Researcher: What surface does this minibinder cover on its target, a class I SAM-dependent methyltransferase from Streptomyces?

The target sequence is MSLDALQYAPDRFAAARQALRILKPGGRLVLTGWHPHTPGDGRLPLRHRHTDWRRVLRAAGFTDAHCASAPAWGAAYQGIYRTVLSLHAEPGSALAGLQGEARRRLPTAHLLHRVAVTAVRS

The 68-residue starting binder is MDEEEFDKKIDERIEEIMRENPNSPHDSEPQSNAIRYGAEFFPDESEKRIKRFIRKVAKKFDARAKSS

The predicted pose of the binder on its target:
Amino acid sequence: MSLDALQYAPDRFAAARQALRILKPGGRLVLTGWHPHTPGDGRLPLRHRHTDWRRVLRAAGFTDAHCASAPAWGAAYQGIYRTVLSLHAEPGSALAGLQGEARRRLPTAHLLHRVAVTAVRS
Amino acid sequence: MDEEEFDKKIDERIEEIMRENPNSPHDSEPQSNAIRYGAEFFPDESEKRIKRFIRKVAKKFDARAKSS
């Protein structure tokens, strides 16, 4: 199971427990997301400031939670945000929505690192 | 890779994205996820090519939103 949307769930523990319930014993979860370089950094939005998916997954009942950083993916995502902001977008379009996300995320993107987190249901 | 071959590859990738995200509305977060996943396919491509990919996939989401 591979997921990127869990980081946006309003209740991360509930989302992780739902993922656990869907998996069979011995099943693996692969989650991609963002972790702060410095947990608690006040410059970060609250939803990212203390994010540690290893802790969330372990609390939900997963085992063998491991985190790998992907710095090349982080740089690629920042480049995509800059590219998106250089485009003209009609109000209400999908591209306008992506520009909104880029404006929210790009100023603090350097304070986060892209991670892949894996864990197992025992 | 020439431009015709690149356009074919991105069209194939866009079709996958639209299949994997059948219920994605104009919500920026799910659509942004889909576009960011597409970037993994083209990490070393030029800015022009990345812009073309982004515009094409955004158009597909807009067209779906109009038909729903």
């Amino acid at each position: 199971m591979s997921l990127d949307a869990l980081q946006y769930a309003p209740d991360r523990f509930a989302a992780a427990r739902q993922a656990l319930r869907i998996l069979k014993p011995g099943g693996r979860l692969v989650l991609t997301g963002w972790h702060p370089h410095t947990p608690g950094d006040g410059r970060l939005p609250l939803r990212h400031r203390h994010t540690d998916w290893r802790r969330v997954l372990r609390a939900a009942g997963f085992t063998d939670a491991h985190c790998a950083s992907a710095p090349a993916w982080g740089a690629a995502y920042q480049g995509i945000y800059r590219t998106v902001l250089s485009l003209h977008a009609e109000p209400g379009s999908a591209l306008a929505g992506l520009q909104g996300e880029a404006r929210r995320r790009l100023p603090t993107a350097h304070l986060l690192h892209r991670v892949a987190v894996t864990a197992v249901r025992s | 890779m020439d431009e015709e071959e690149f356009d074919k590859k991105i069209d194939e990738r866009i079709e996958e994205i639209m299949r994997e995200n059948p219920n994605s509305p104009h919500d920026s977060e799910p659509q942004s996820n889909a576009i960011r996943y597409g970037a993994e396919f083209f990490p070393d491509e030029s800015e022009k090519r990345i812009k073309r990919f982004i515009r094409k996939v955004a158009k597909k989401f807009d067209a779906r939103a109009k038909s729903s």

Modeller: It covers a mostly helical surface, using its second and third helices. The target's Tyr77, Ile80, Tyr81, Val84, Leu87, Leu95 and Leu98 form a hydrophobic patch, with charged Asp4, Glu101 and Arg105 nearby. Every structure here, and every gain, loss or tie, is estimated by computation rather than measured.

Researcher: What does changing the binder's proline 43 to alanine do?

Modeller: The mutant is more likely to bind, by the model, and becomes the current lead. Pro43, in a loop, has no stable target contact, while alanine just grazes the target's Ala76. Binder Ser32 also comes to rest against target Leu98. So small a contact at the mutated site explains little; removing proline's backbone constraint may let the helices settle differently.

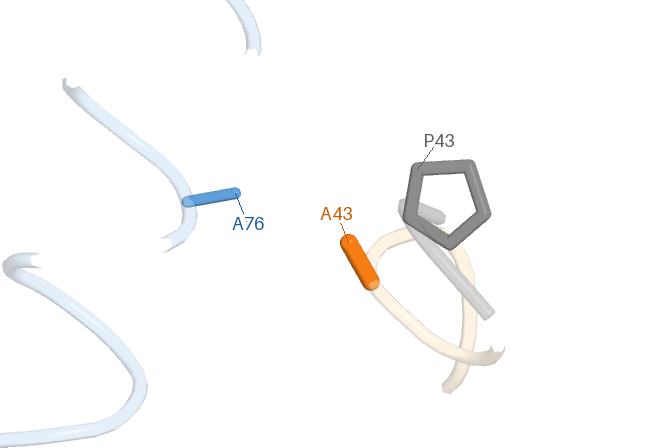
Proline 43 to alanine, with the old side chain in gray, the new one in orange and the target's Ala76 in blue. Here and below, any dashes link polar atoms that lie close in one sampled model; a bond that most other predictions lack is treated as absent in the text.

Researcher: And asparagine 33 to tryptophan, arginine 36 to glutamine, glutamate 40 to arginine and aspartate 62 to glutamate, together?

Modeller: Predicted binding becomes less likely, so the lead stays. In a shifted pose, Trp33 lies against target Ala5 and Tyr8, Gln36 hydrogen-bonds to target Gln7, Tyr8, Trp34 and Arg114, and Arg40 pairs with target Asp4. But Glu62 lacks the hydrogen bond that aspartate makes to the target's Ala94 backbone. That loss may matter, though no mutation is isolated here.

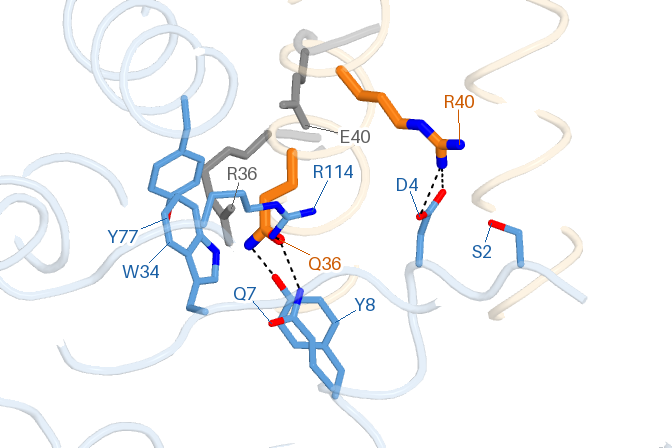
Arginine 36 to glutamine and glutamate 40 to arginine near target Asp4, Gln7, Tyr8 and Trp34, with the old binder laid onto the new pose.

Researcher: What about glutamate 40 to glutamine with arginine 55 to methionine?

Modeller: The model finds it about as likely to bind, and neither is kept. Position 40 trades the target's Trp73 and Tyr77 for Ile80. On helix 3, Met55 retains arginine's contact with target Leu87 and adds Leu95, without a net benefit for the pair.

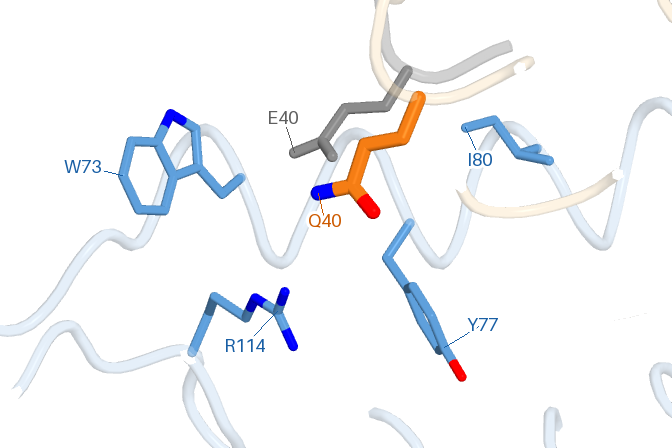
Glutamate 40 to glutamine, with target Trp73, Tyr77 and Ile80.

Researcher: How about aspartate 2 to threonine, glutamine 31 to arginine, asparagine 33 to glutamine and isoleucine 54 to valine?

Modeller: This mutant is predicted to be more likely to bind, and takes over as the current lead. Where Gln31 only brushes target Ala94, Arg31 lies along target Gly97 and Leu98 and forms a salt bridge with Glu101. Val54 keeps target Val84 and adds Leu87. The pose shifts, and binder Ser32 hydrogen-bonds to target Glu101 and Arg105. Thr2 and Gln33 make little or no contact. Arginine looks a plausible contributor, but the credit belongs to the set.

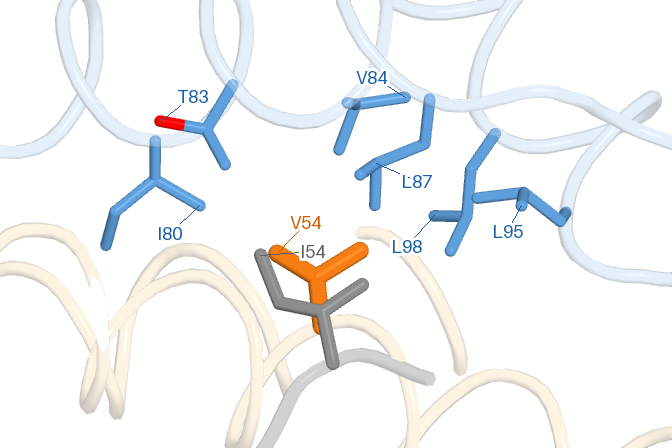
Isoleucine 54 to valine, with target Ile80, Val84, Leu87 and Leu95.

Researcher: What happens with lysine 60 to arginine?

Modeller: It is less likely to bind, by the model, and is dropped. Neither side chain at this helix 3 position steadily touches the target. Binder Ser32 loses its hydrogen bonds to target Glu101 and Arg105, but the contacts don't show why.

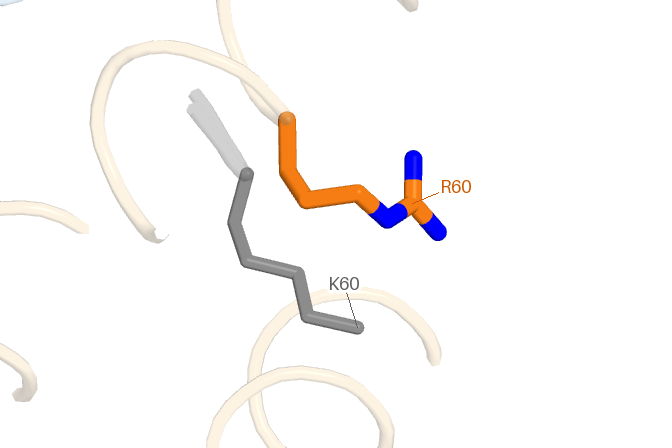
Lysine 60 to arginine, with no target residue close enough to draw.

Researcher: And arginine 31 to histidine?

Modeller: The modelled chance of binding falls sharply, so arginine stays. Histidine still meets target Leu98 but loses Gly97 and the salt bridge to Glu101. Being shorter and mostly uncharged, it probably cannot replace arginine's combination of a long stem and a positive tip.

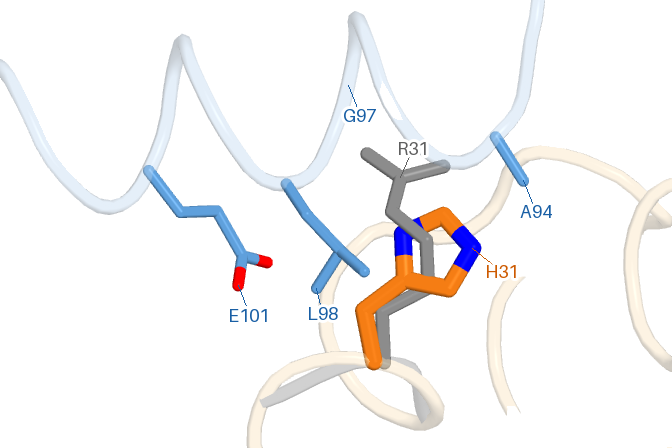
Arginine 31 to histidine, with target Gly97, Leu98 and Glu101.

Researcher: What of serine 28 to arginine, serine 32 to glutamine, glutamate 40 to lysine and aspartate 62 to asparagine?

Modeller: Binding is far less likely in the prediction, and the lead is unchanged. In the lead, the serines sit by target Glu101, Glu40 rests on target Trp73, and Asp62 bonds to target Ala94. The mutant cannot be placed reliably, so its contacts, and the mutation responsible, are unknown.

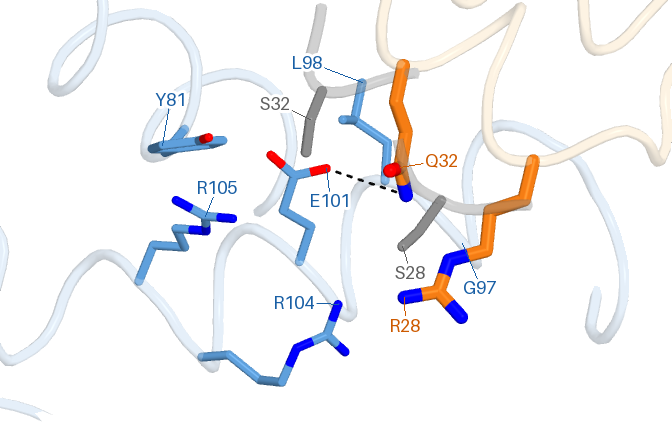
Serine 32 to glutamine and serine 28 to arginine, with target Glu101, Arg104 and Arg105.

Researcher: And serine 28 to aspartate, arginine 36 to threonine, glutamate 40 to leucine and phenylalanine 53 to glutamate?

Modeller: The model makes this one far less likely to bind as well, and it is set aside. Again there is no trustworthy pose. Threonine cannot reproduce Arg36's salt bridge to target Asp4, and glutamate puts a charge where Phe53 meets the target's hydrophobic Ile80, but these are only possible causes.

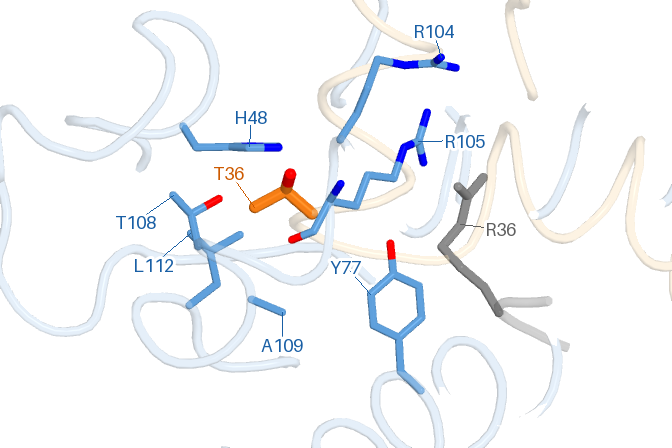
Arginine 36 to threonine near target Tyr77, Arg104 and Arg105, with the mutant laid onto the earlier design's pose.

Researcher: How does arginine 36 to leucine fare with alanine 39 to serine?

Modeller: It comes out far less likely to bind, by the model, so the lead holds. Position 36 leaves target Asp4, Tyr8 and Arg114 for Tyr81 and Leu98, and position 39 moves from target Ala76 and Tyr77 to Ile80. In this shifted pose, binder Arg31 loses its packing and salt bridge. That may explain the drop, though either mutation could cause the shift.

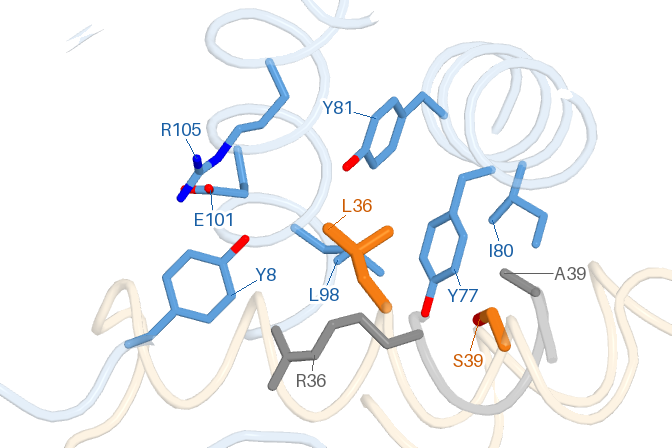
Arginine 36 to leucine and alanine 39 to serine, with target Tyr77, Ile80, Tyr81 and Leu98.

Researcher: What about serine 32 to lysine?

Modeller: Predicted binding is much less likely, and serine stays. Serine hydrogen-bonds to both Glu101 and Arg105 of the target. Lysine forms a salt bridge with that glutamate but sits near the target's positive Arg104, and binder Arg31 loses its own bridge. The lysine seems to compete with its neighbour for the same partner.

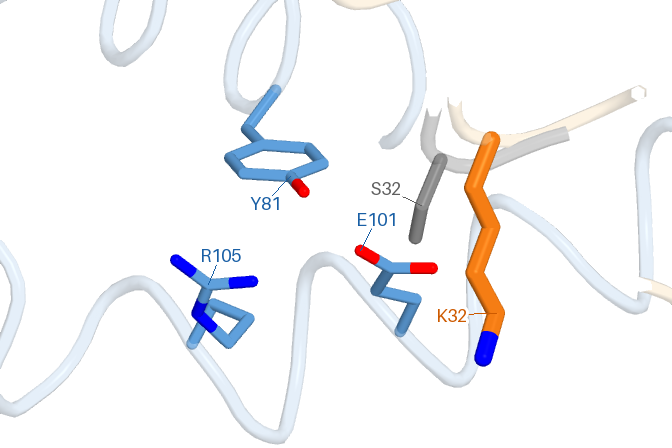
Serine 32 to lysine, with target Tyr81, Glu101 and Arg105.

Researcher: And serine 24 to arginine with isoleucine 50 to threonine?

Modeller: The computed likelihood of binding is essentially unchanged, and neither is carried forward. Loop position 24 has no lasting target contact either way, and Thr50 meets target Ile80 and Thr83 as isoleucine does.

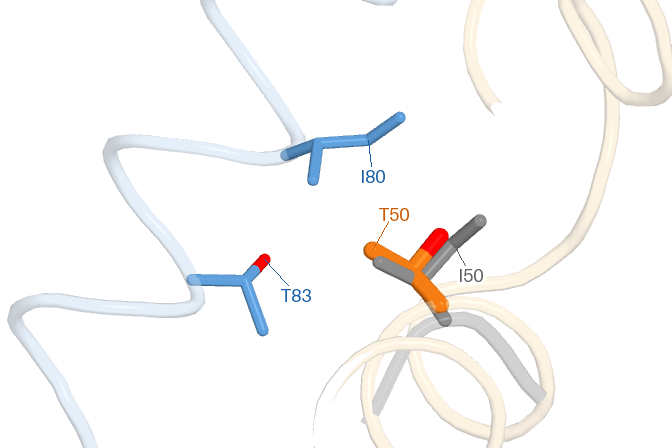
Isoleucine 50 to threonine, with target Ile80 and Thr83.

Researcher: What about arginine 36 to leucine with serine 67 to alanine?

Modeller: By the model, this mutant is more likely to bind, and it becomes the current lead. Arg36 pairs with target Asp4 but lies close to the target's positive Arg105 and Arg114. Leucine gives up the salt bridge, avoids that repulsion and nestles against target Trp34, Tyr77 and Arg114. Position 67 makes no steady contact, so leucine is the likelier contributor, though it is not isolated. Since the same leucine fares badly alongside Ser39, suspicion there falls on the serine or the combination.

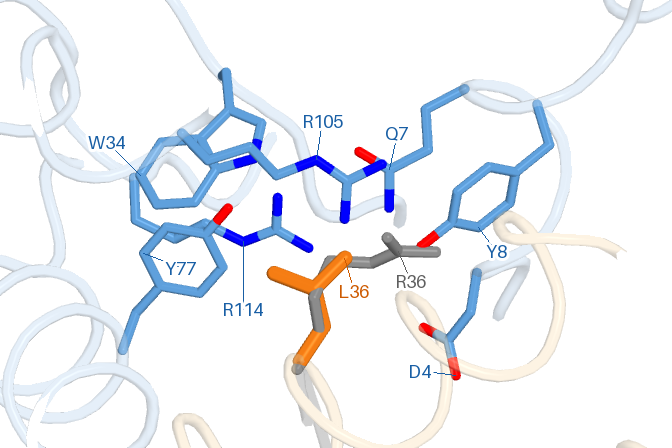
Arginine 36 to leucine, with target Asp4, Trp34, Tyr77, Arg105 and Arg114.

Researcher: And isoleucine 35 to valine with glycine 38 to glutamate?

Modeller: The pair makes modelled binding far less likely and is discarded. Ile35 reaches target Tyr77, Ile80, Tyr81 and Leu98, whereas valine keeps only Leu98. Gly38 skims target Ile80, while glutamate finds no stable partner. The pose shifts and binder Arg31 loses its salt bridge. Reduced hydrophobic packing, a bulky charge near the patch, or both could be responsible.

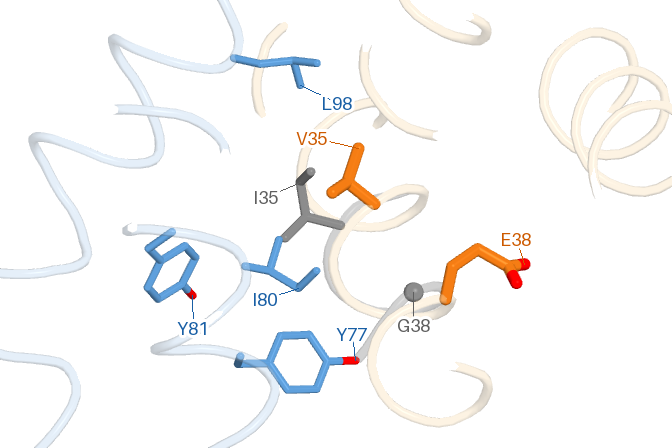
Isoleucine 35 to valine and glycine 38 to glutamate, with target Tyr77, Ile80, Tyr81 and Leu98.

Researcher: What of arginine 31 to tyrosine, isoleucine 35 to valine, leucine 36 to aspartate and alanine 39 to serine?

Modeller: That mutant is less likely to bind in the prediction, so the lead remains. Tyr31 covers target Ala94, Gly97, Leu98 and Glu101 but makes no salt bridge. Asp36 swaps leucine's packing for hydrogen bonds to target Gln7, Tyr8 and Trp34. Val35 loses target Leu98, and Ser39 keeps alanine's neighbours. Their separate effects are unresolved.

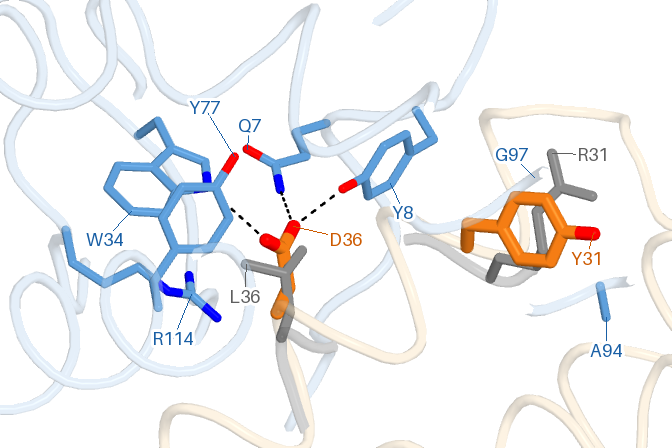
Leucine 36 to aspartate and arginine 31 to tyrosine, with target Gln7, Tyr8, Trp34, Ala94 and Gly97.

Researcher: How about glutamate 29 to isoleucine?

Modeller: It is about equally likely to bind, by the model, and glutamate stays. Both side chains lean on target Tyr8, which suggests that charge matters little here.

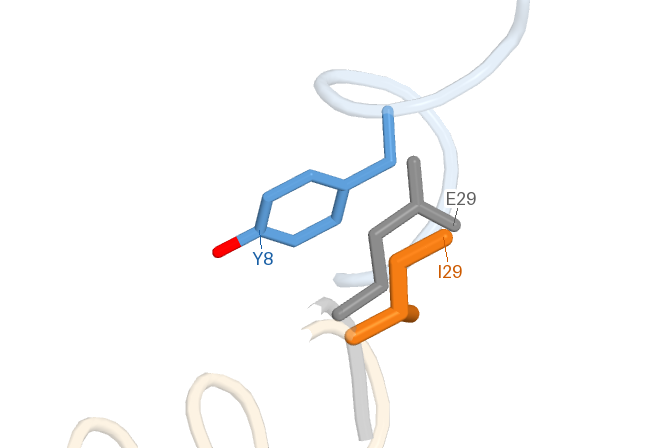
Glutamate 29 to isoleucine, with target Tyr8.

Researcher: And isoleucine 35 to valine with alanine 39 to serine?

Modeller: The model rates it less likely to bind, and neither is kept. The shorter valine again loses target Leu98, while serine brings a polar hydroxyl to alanine's place against target Ala76 and Tyr77. Either could be costly. This pair suffices for a decline, so the earlier loss with Tyr31 and Asp36 added cannot be pinned on those residues.

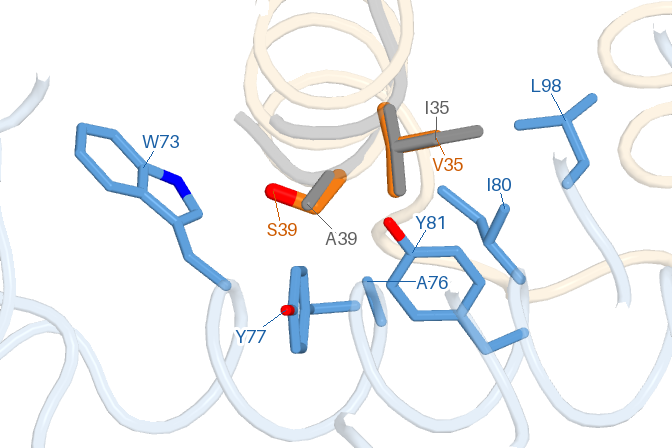
Isoleucine 35 to valine and alanine 39 to serine, with target Ala76, Tyr77, Ile80 and Leu98.

Researcher: Which design is best overall?

Modeller: The current lead, which is predicted to be far more likely to bind than the start, with a confidently modelled interface. It carries the new residues Thr2, Arg31, Gln33, Leu36, Ala43, Val54 and Ala67.

Its sequence is MTEEEFDKKIDERIEEIMRENPNSPHDSEPRSQAILYGAEFFADESEKRIKRFVRKVAKKFDARAKAS

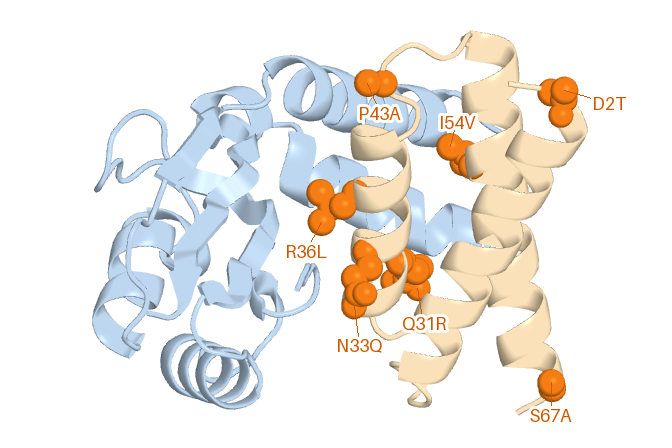
The whole final complex, with the target in pale blue, the binder in pale orange and the side chains that differ from the start as orange spheres.

Researcher: So what does this target want from a binder?

Modeller: On binder helix 2, the predictions favor a long, positive Arg31 reaching target Glu101, beside a small, polar Ser32 bonding to target Arg105. Single mutations support both choices. Combined mutations point to hydrophobic residues further along: Ile35 spanning target Tyr77 and Leu98, Leu36 against target Trp34, and small Ala39 against target Ala76, with alanine preferred to proline at loop position 43. On helix 3, Phe53, Val54 and Ala58 cover the hydrophobic patch and Asp62 bonds to the target's Ala94 backbone, though none is tested alone.

The predictions disfavor histidine at binder position 31, lysine at 32 and, for unclear reasons, arginine at 60, along with the combinations containing Val35, Glu38 or Ser39. They favor preserving the hydrophobic fit and the Arg31 salt bridge over simply adding polar contacts.